User: The target is a bacterial dihydrofolate reductase: MLLPESDLPHASILVAMTRDRLIGTGTSLPWHLPEDLALFRRLTLGNTVIMGHNTFRSIGSPLAGRANIVLSRTITELEGVLVCHSFAESLGVARELGKPLFFIGGAEVYRQALPVVDTLHISWVKGTFRGDRYFPEIDFGGWQEREVCEFNGFRYVRYQQVTQHIS
The starting nanobody is: QVKLQESGGGLVQPGESLTLSCAVSVRLENIFGLGWYRQAPGKQREMVASIFSSGRMYYLDSVKGRFTVSRDNTKNTVKLQMNSLKPEDTAIYYCNAILNDDGDLTIYWGQGTQVTVSS

Predicted structure:
């Protein structure tokens, strides 16, 4: 069930991936990009983050200064986070928190988030890496680049969903 | 620091009603989310019904129209009215409180109360 657009706070996907959409290996990242970590913190601080359990394990602890929501079918409690057992439950809580909302992985969370976000924050990681976790296929034809910044090891792009209706 | 005490569970026949009650040890005005989760044998725990500080309510789709969550600020209680109970509602029901201190979430659970709907 998707929430009405007018009720959900501003919602974004935040992801670092290679040109072929690699996002990681199990519970880890094959790269080290300190400027991407700094950008991630700057964008999410004071806001809500929703992630899957494998992403939480990769991070290792709750992200300080942010409301942490972890999606899991099997975990009932984790210190410092709210565990939600469905995507719909997590959106309900995020709406009530009322802060900008960031989906921060993994692949299943991104897949469920794509229909509900209007903004993509993509760090396009340079180089070749090995891994087995991929961002879902997406048609970028419905998205417009709004901001581009070059960093050491990645190119950050903010995409906005194209508004189609001029009635 | 928040203590939650459930009551009102039991064994009922299909179609009957139960009211669960949860006594909360702190004033309800400071609670971000207050409500009920359940866990059936072999299944994951799920949010059933909650009242948020905004006054807005969440209900699991399978209980909408049958369950009603409410709070009584005078008695510091939250209640779950469960009507038209079905065998599928059999579970341990947990009172739950979520406190939000500027993004720092603290979650409290009661010990649970069994609801059994016989066939």
């Amino acid at each position: 069930m998707l929430l009405p657009e007018s009720d959900l706070p501003h919602a974004s996907i935040l992801v670092a991936m290679t040109r072929d959409r690699l996002i990681g290996t199990g519970t880890s990242l094959p790269w080290h990009l300190p400027e991407d970590l700094a950008l991630f913190r700057r964008l999410t601080l004071g806001n809500t983050v929703i992630m899957g359990h494998n992403t939480f394990r990769s991070i290792g602890s709750p992200l300080a200064g942010r409301a942490n929501i972890v999606l899991s079918r099997t975990i009932t409690e984790l210190e410092g986070v709210l565990v939600c057992h469905s995507f719909a439950e997590s959106l309900g809580v995020a709406r009530e928190l009322g802060k900008p909302l960031f989906f921060i992985g993994g692949a299943e969370v991104y897949r469920q988030a794509l229909p509900v976000v209007d903004t993509l924050h993509i760090s396009w990681v340079k180089g070749t890496f090995r891994g087995d976790r991929y961002f879902p296929e997406i048609d970028f034809g419905g998205w417009q680049e709004r901001e581009v910044c070059e960093f050491n090891g990645f190119r950050y792009v903010r995409y906005q969903q194209v508004t189609q209706h001029i009635s | 620091q928040v203590k939650l005490q459930e009551s009102g569970g039991g064994l009922v026949q299909p179609g009957e009603s139960l009211t669960l009650s949860c006594a909360v040890s702190v004033r309800l005005e400071n609670i971000f989310g207050l409500g009920w989760y359940r866990q059936a044998p072999g299944k994951q725990r799920e949010m059933v019904a909650s009242i948020f500080s905004s006054g807005r309510m969440y209900y699991l789709d399978s209980v909408k129209g049958r369950f009603t969550v409410s709070r009584d600020n005078t008695k510091n209680t939250v209640k779950l009215q469960m009507n038209s109970l079905k065998p599928e509602d059999t579970a341990i029901y947990y009172c739950n409180a979520i406190l939000n201190d500027d993004g720092d979430l603290t979650i409290y659970w009661g010990q649970g109360t069994q609801v059994t709907v016989s066939s």
Where do they meet?

Model: The site spans a target helix (E89 to L97), neighbouring strands (A67, L82) and loops. The binder's F32, F52, S54 and R56 gather around target E96, its CDR3 residues I98, L105 and I107 cover the strands, and its framework reaches target R73, T76, H85 and E89. Numbering is sequential along each chain, not by an antibody scheme. All structures and binding changes here are computed predictions, not lab measurements.

User: What does N100P do to the binder?

Model: It ranks worse than the parent, the best design so far. N100 in CDR3 only grazes target L97, and the variant has no reliable pose. Proline may restrict the loop's backbone unfavourably.

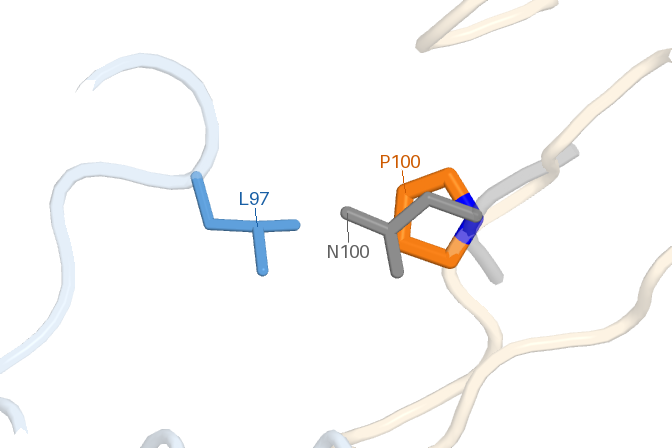
N100P near target L97, with the old side chain gray, the new one orange and target residues blue. These views use one predicted model apiece and draw its polar contacts as dashes; the text follows the consensus of the predictions, so the two can differ.

User: And F32Q/I107P?

Model: The predicted effect is negative. In the parent, F32 in CDR1 lies against target E96 and L97, and I107 against target L82. Losing hydrophobic cover could matter, but the variant's placement is uncertain.

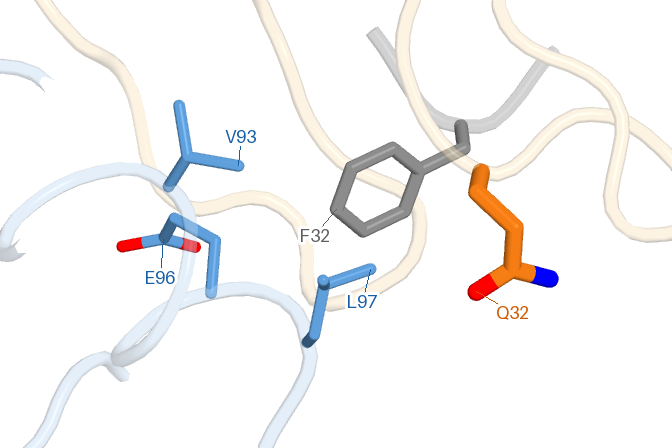
F32Q beside target V93, E96 and L97.

User: What about F32G/Y58F/G103E?

Model: It scores below the parent. The edits remove F32's ring, drop a hydroxyl near target E89 and add charge near target R66 and A67. Without a dependable pose, the cause stays open.

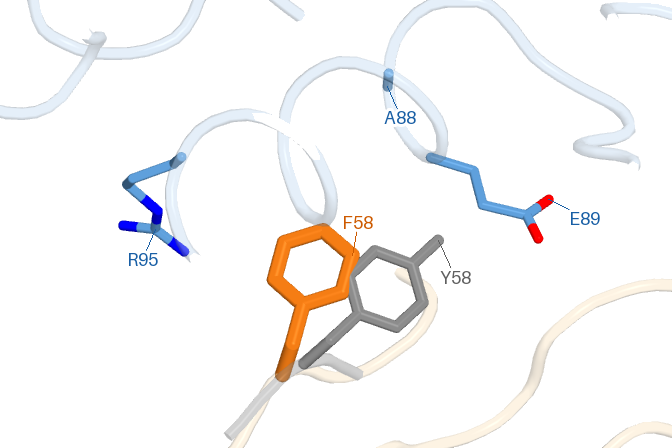
Y58F overlaid on the parent's pose, near target A88, E89 and R95.

User: How does F32L/S54G/G103P fare?

Model: It ranks worse. Glycine lacks the hydroxyl that S54 can offer target E96, and proline stiffens CDR3. Either might contribute, as might the smaller L32, but the new contacts are unresolved.

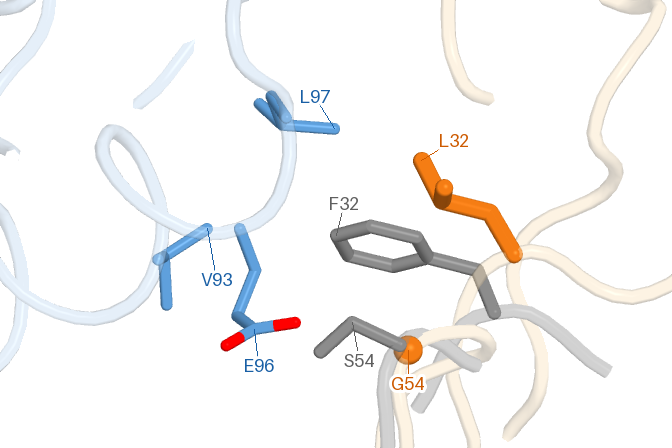
F32L/S54G with target V93, E96 and L97.

User: F32R/L105F?

Model: This is predicted to weaken binding. It puts charge where F32 meets target L97, and a ring where L105 meets target A67. No clear binding mode emerges to explain the loss.

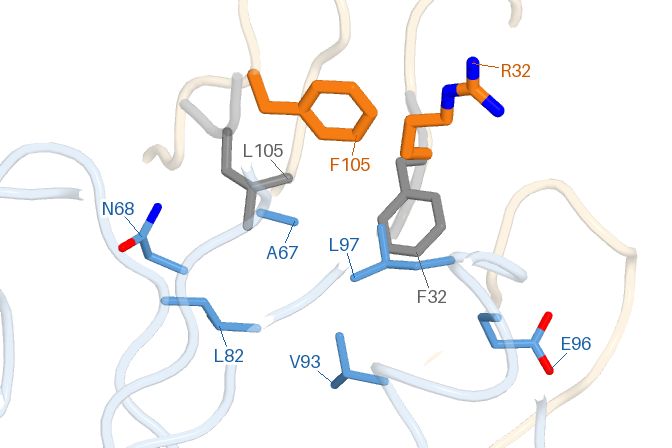
F32R/L105F overlaid on the parent's pose, with target A67, L82, E96 and L97.

User: What happens with F32I/F52L/R56K?

Model: It ranks about level, and the parent stays. All three positions contact target E96 in the parent, R56 through a salt bridge. Each keeps its hydrophobic or positive character, which may explain the tie, though the pose is doubtful.

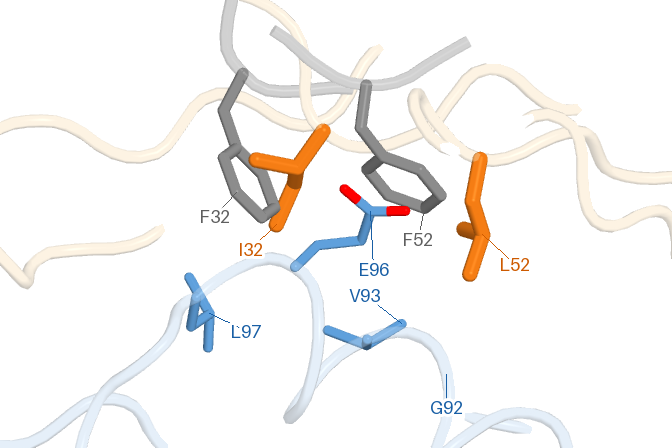
F32I/F52L facing target G92, V93, E96 and L97.

User: And F52H/I98Y/L105N?

Model: The predicted effect is negative. Hydrophobic side chains resting on target E96, L82 and A67, respectively, all become more polar. That may suit the surface poorly, but the variant cannot be placed with confidence.

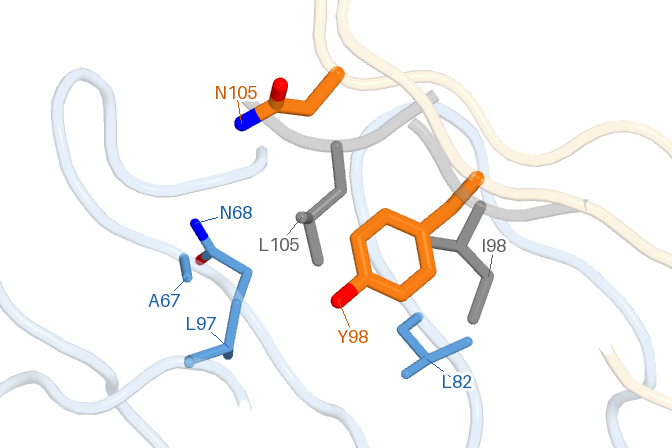
I98Y/L105N overlaid on the parent's pose, near target A67, L82 and L97.

User: What about F32W/F52D/G103F?

Model: It scores below the parent. Positions 32 and 103 grow bulkier, and an acid replaces the ring beside target E96. Repulsion is plausible, though no trustworthy pose supports it.

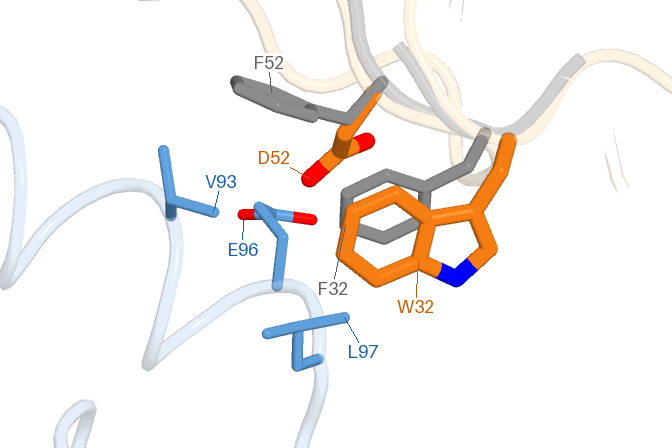
F32W/F52D overlaid on the parent's pose, with target V93, E96 and L97.

User: S54K?

Model: It ranks worse, with an uncertain pose. S54 hydrogen-bonds to target E96 in the parent. Despite its complementary charge, lysine may be too long for that spot.

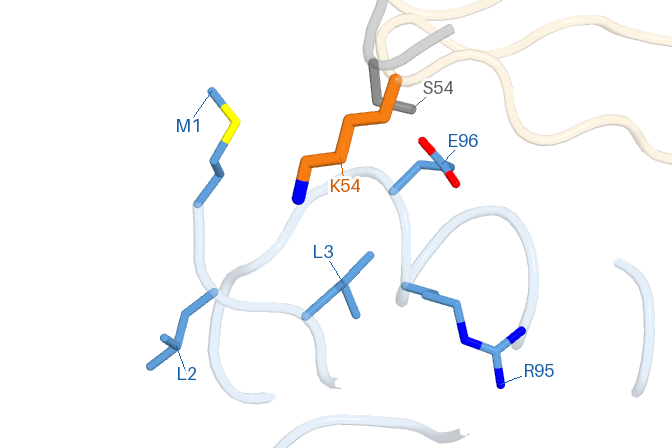
S54K near target M1, L2, L3, R95 and E96.

User: S53K?

Model: It ranks far better and becomes the parent. Neither residue at this CDR2 position contacts the target steadily. Elsewhere, binder Y58 now lies against target G92 and E96 and hydrogen-bonds to E96, while binder Q44 leaves target H85. The benefit looks indirect, perhaps through how CDR2 sits.

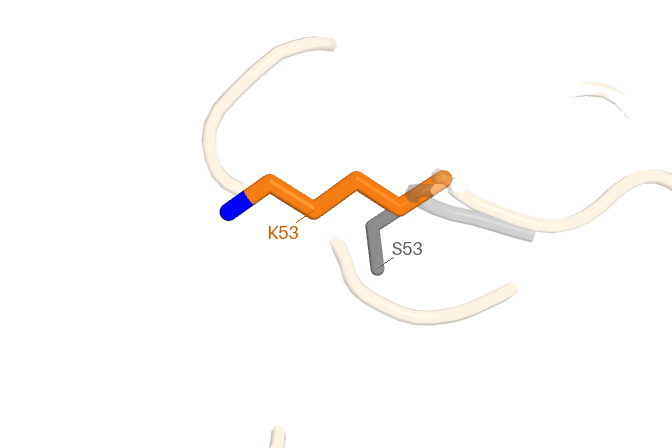
S53K, with no target residue close enough to draw.

User: What does Y58E/G103L do?

Model: It is predicted to strengthen binding and is carried forward. E58 trades tyrosine's contacts for a salt bridge with target R95. G103 only brushed the target, whereas L103 nestles against target G46, R66, A67 and K99. Along the helix, binder F32 gains target V93, F52 gains G92, and S54 adds a backbone hydrogen bond with E96. Charge pairing and added packing could both help.

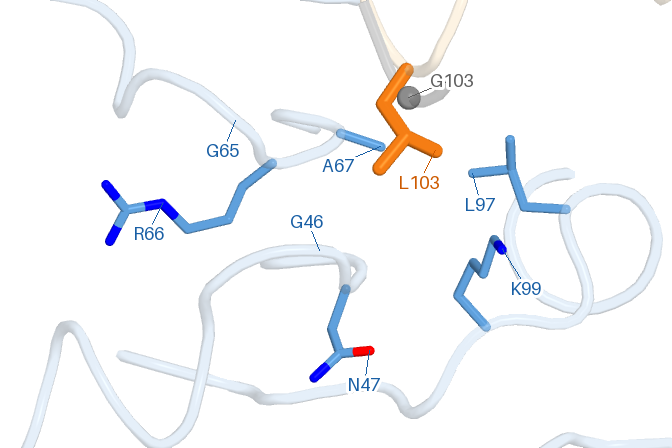
G103L among target G46, R66, A67 and K99.

User: And N30S/I31L/I107R?

Model: The predicted effect is positive, making this the parent. R107 keeps isoleucine's contact with target L82, adding a hydrogen bond to the target's V83 backbone and a salt bridge with its E89. Arginine's long stem and charged tip seem to suit this mixed surface. Binder Y37 gains target H85, while L105 leaves target A67. Positions 30 and 31 in CDR1 make no steady contact before or after, but may still contribute.

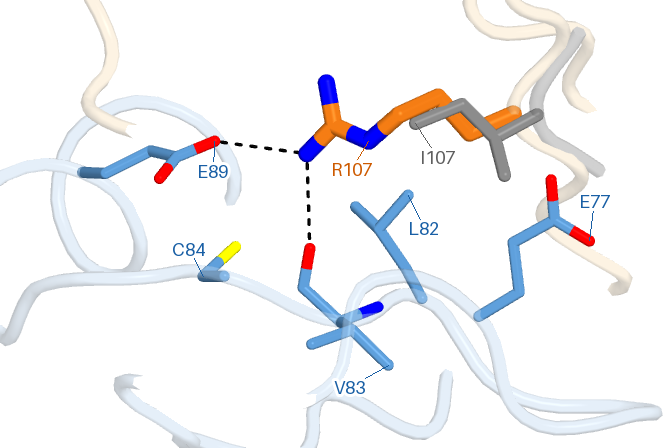
I107R with target L82, V83 and E89.

User: How about K53G/L105W?

Model: It scores below the parent. Position 53 only skims target E96 either way. W105 keeps leucine's contacts with target L82 and L97 and adds V81, while binder R45 loses target T76 and L103 shifts from target G46 toward G65. The larger ring may displace its neighbours, or losing K53 may undo its earlier benefit.

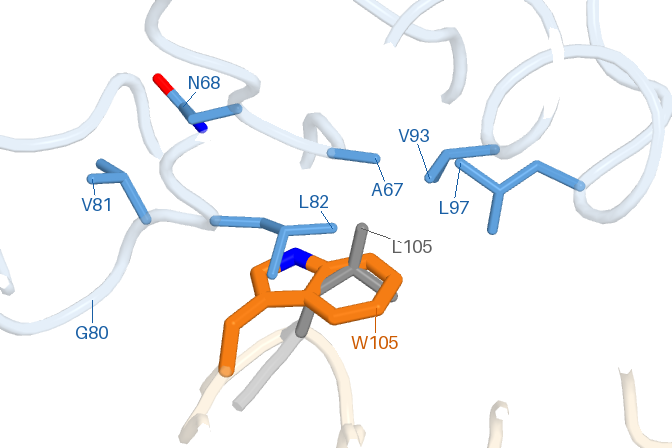
L105W beside target V81, L82 and L97.

User: F52H/L103Y/L105W?

Model: It ranks far worse. H52 loses phenylalanine's contact with target V93. Y103 hydrogen-bonds to the target's G46 backbone but gives up K99, and W105 again reaches target V81. Binder R56 gains a salt bridge with target D7, yet the framework loses target R73 and T76. The new contacts apparently fail to offset the lost packing.

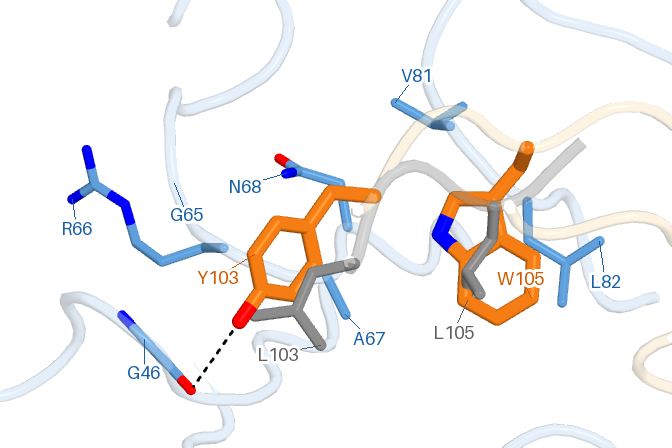
L103Y/L105W with target G46, R66, A67, V81 and L82.

User: What does I98R do?

Model: It is predicted to weaken binding sharply. I98 rests on target L82, and the variant has no convincing pose. Unlike position 107, this spot may bury a charge without a suitable partner.

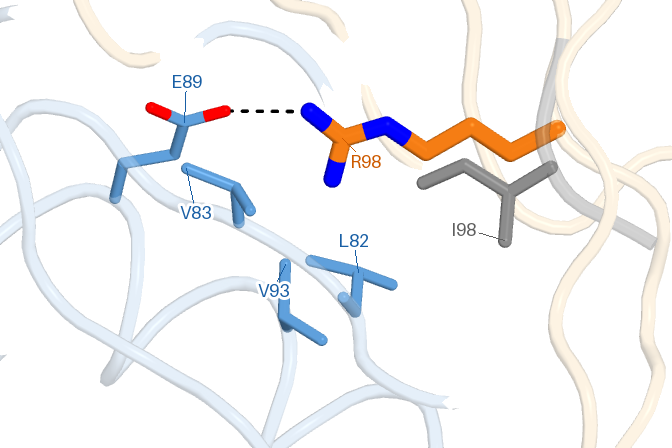
I98R near target L82, V83, E89 and V93.

User: And F32L/F52G/L105T?

Model: It scores far below the parent. L32 loses target V93, G52 keeps only a faint touch on target E96, and T105 loses target L97. The salt bridge from binder E58 to target R95 also goes, as do framework contacts with target T76 and E89, despite some gains elsewhere. Shrinking these side chains together probably leaves the helix poorly covered.

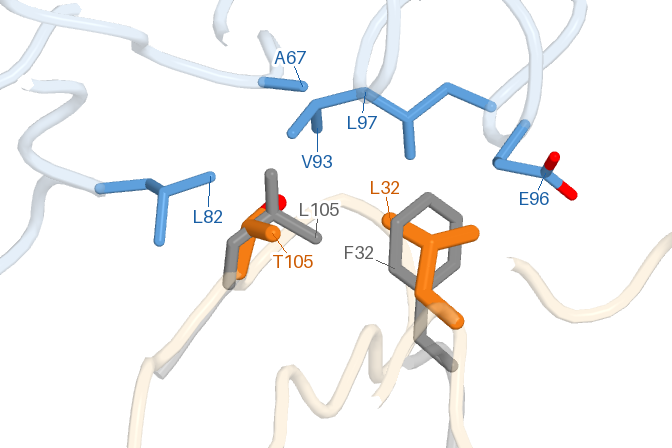
F32L/L105T with target L82, V93, E96 and L97.

User: Which design is best overall?

Model: The one carrying N30S/I31L/S53K/Y58E/G103L/I107R. It ranks far better than the start, and its predicted interface is confident.
Its sequence is: QVKLQESGGGLVQPGESLTLSCAVSVRLESLFGLGWYRQAPGKQREMVASIFKSGRMEYLDSVKGRFTVSRDNTKNTVKLQMNSLKPEDTAIYYCNAILNDDLDLTRYWGQGTQVTVSS

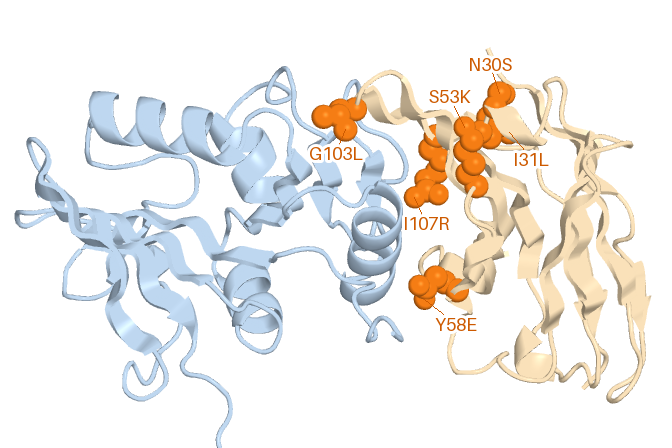
The final complex, with the target pale blue, the binder pale orange and side chains that differ from the start as orange spheres.

User: What does this target want from a binder?

Model: The predictions favor hydrophobic cover bordered by matched charges. Aromatic F32 and F52 cover the target helix around V93 and E96. Aliphatic I98 and L105 sit on target L82, and L103 fills the space by target A67. Around them, binder S54 and R56 engage target E96, E58 pairs with target R95, and R107 and Y37 with target E89. Lysine is favored at binder position 53, apparently indirectly.

The clearest edits to avoid, each tested alone, are I98R, S54K and N100P. Shrinking F32, F52 and L105 together, or placing a large ring at 105, also looks unfavourable, though that evidence comes only from combined edits.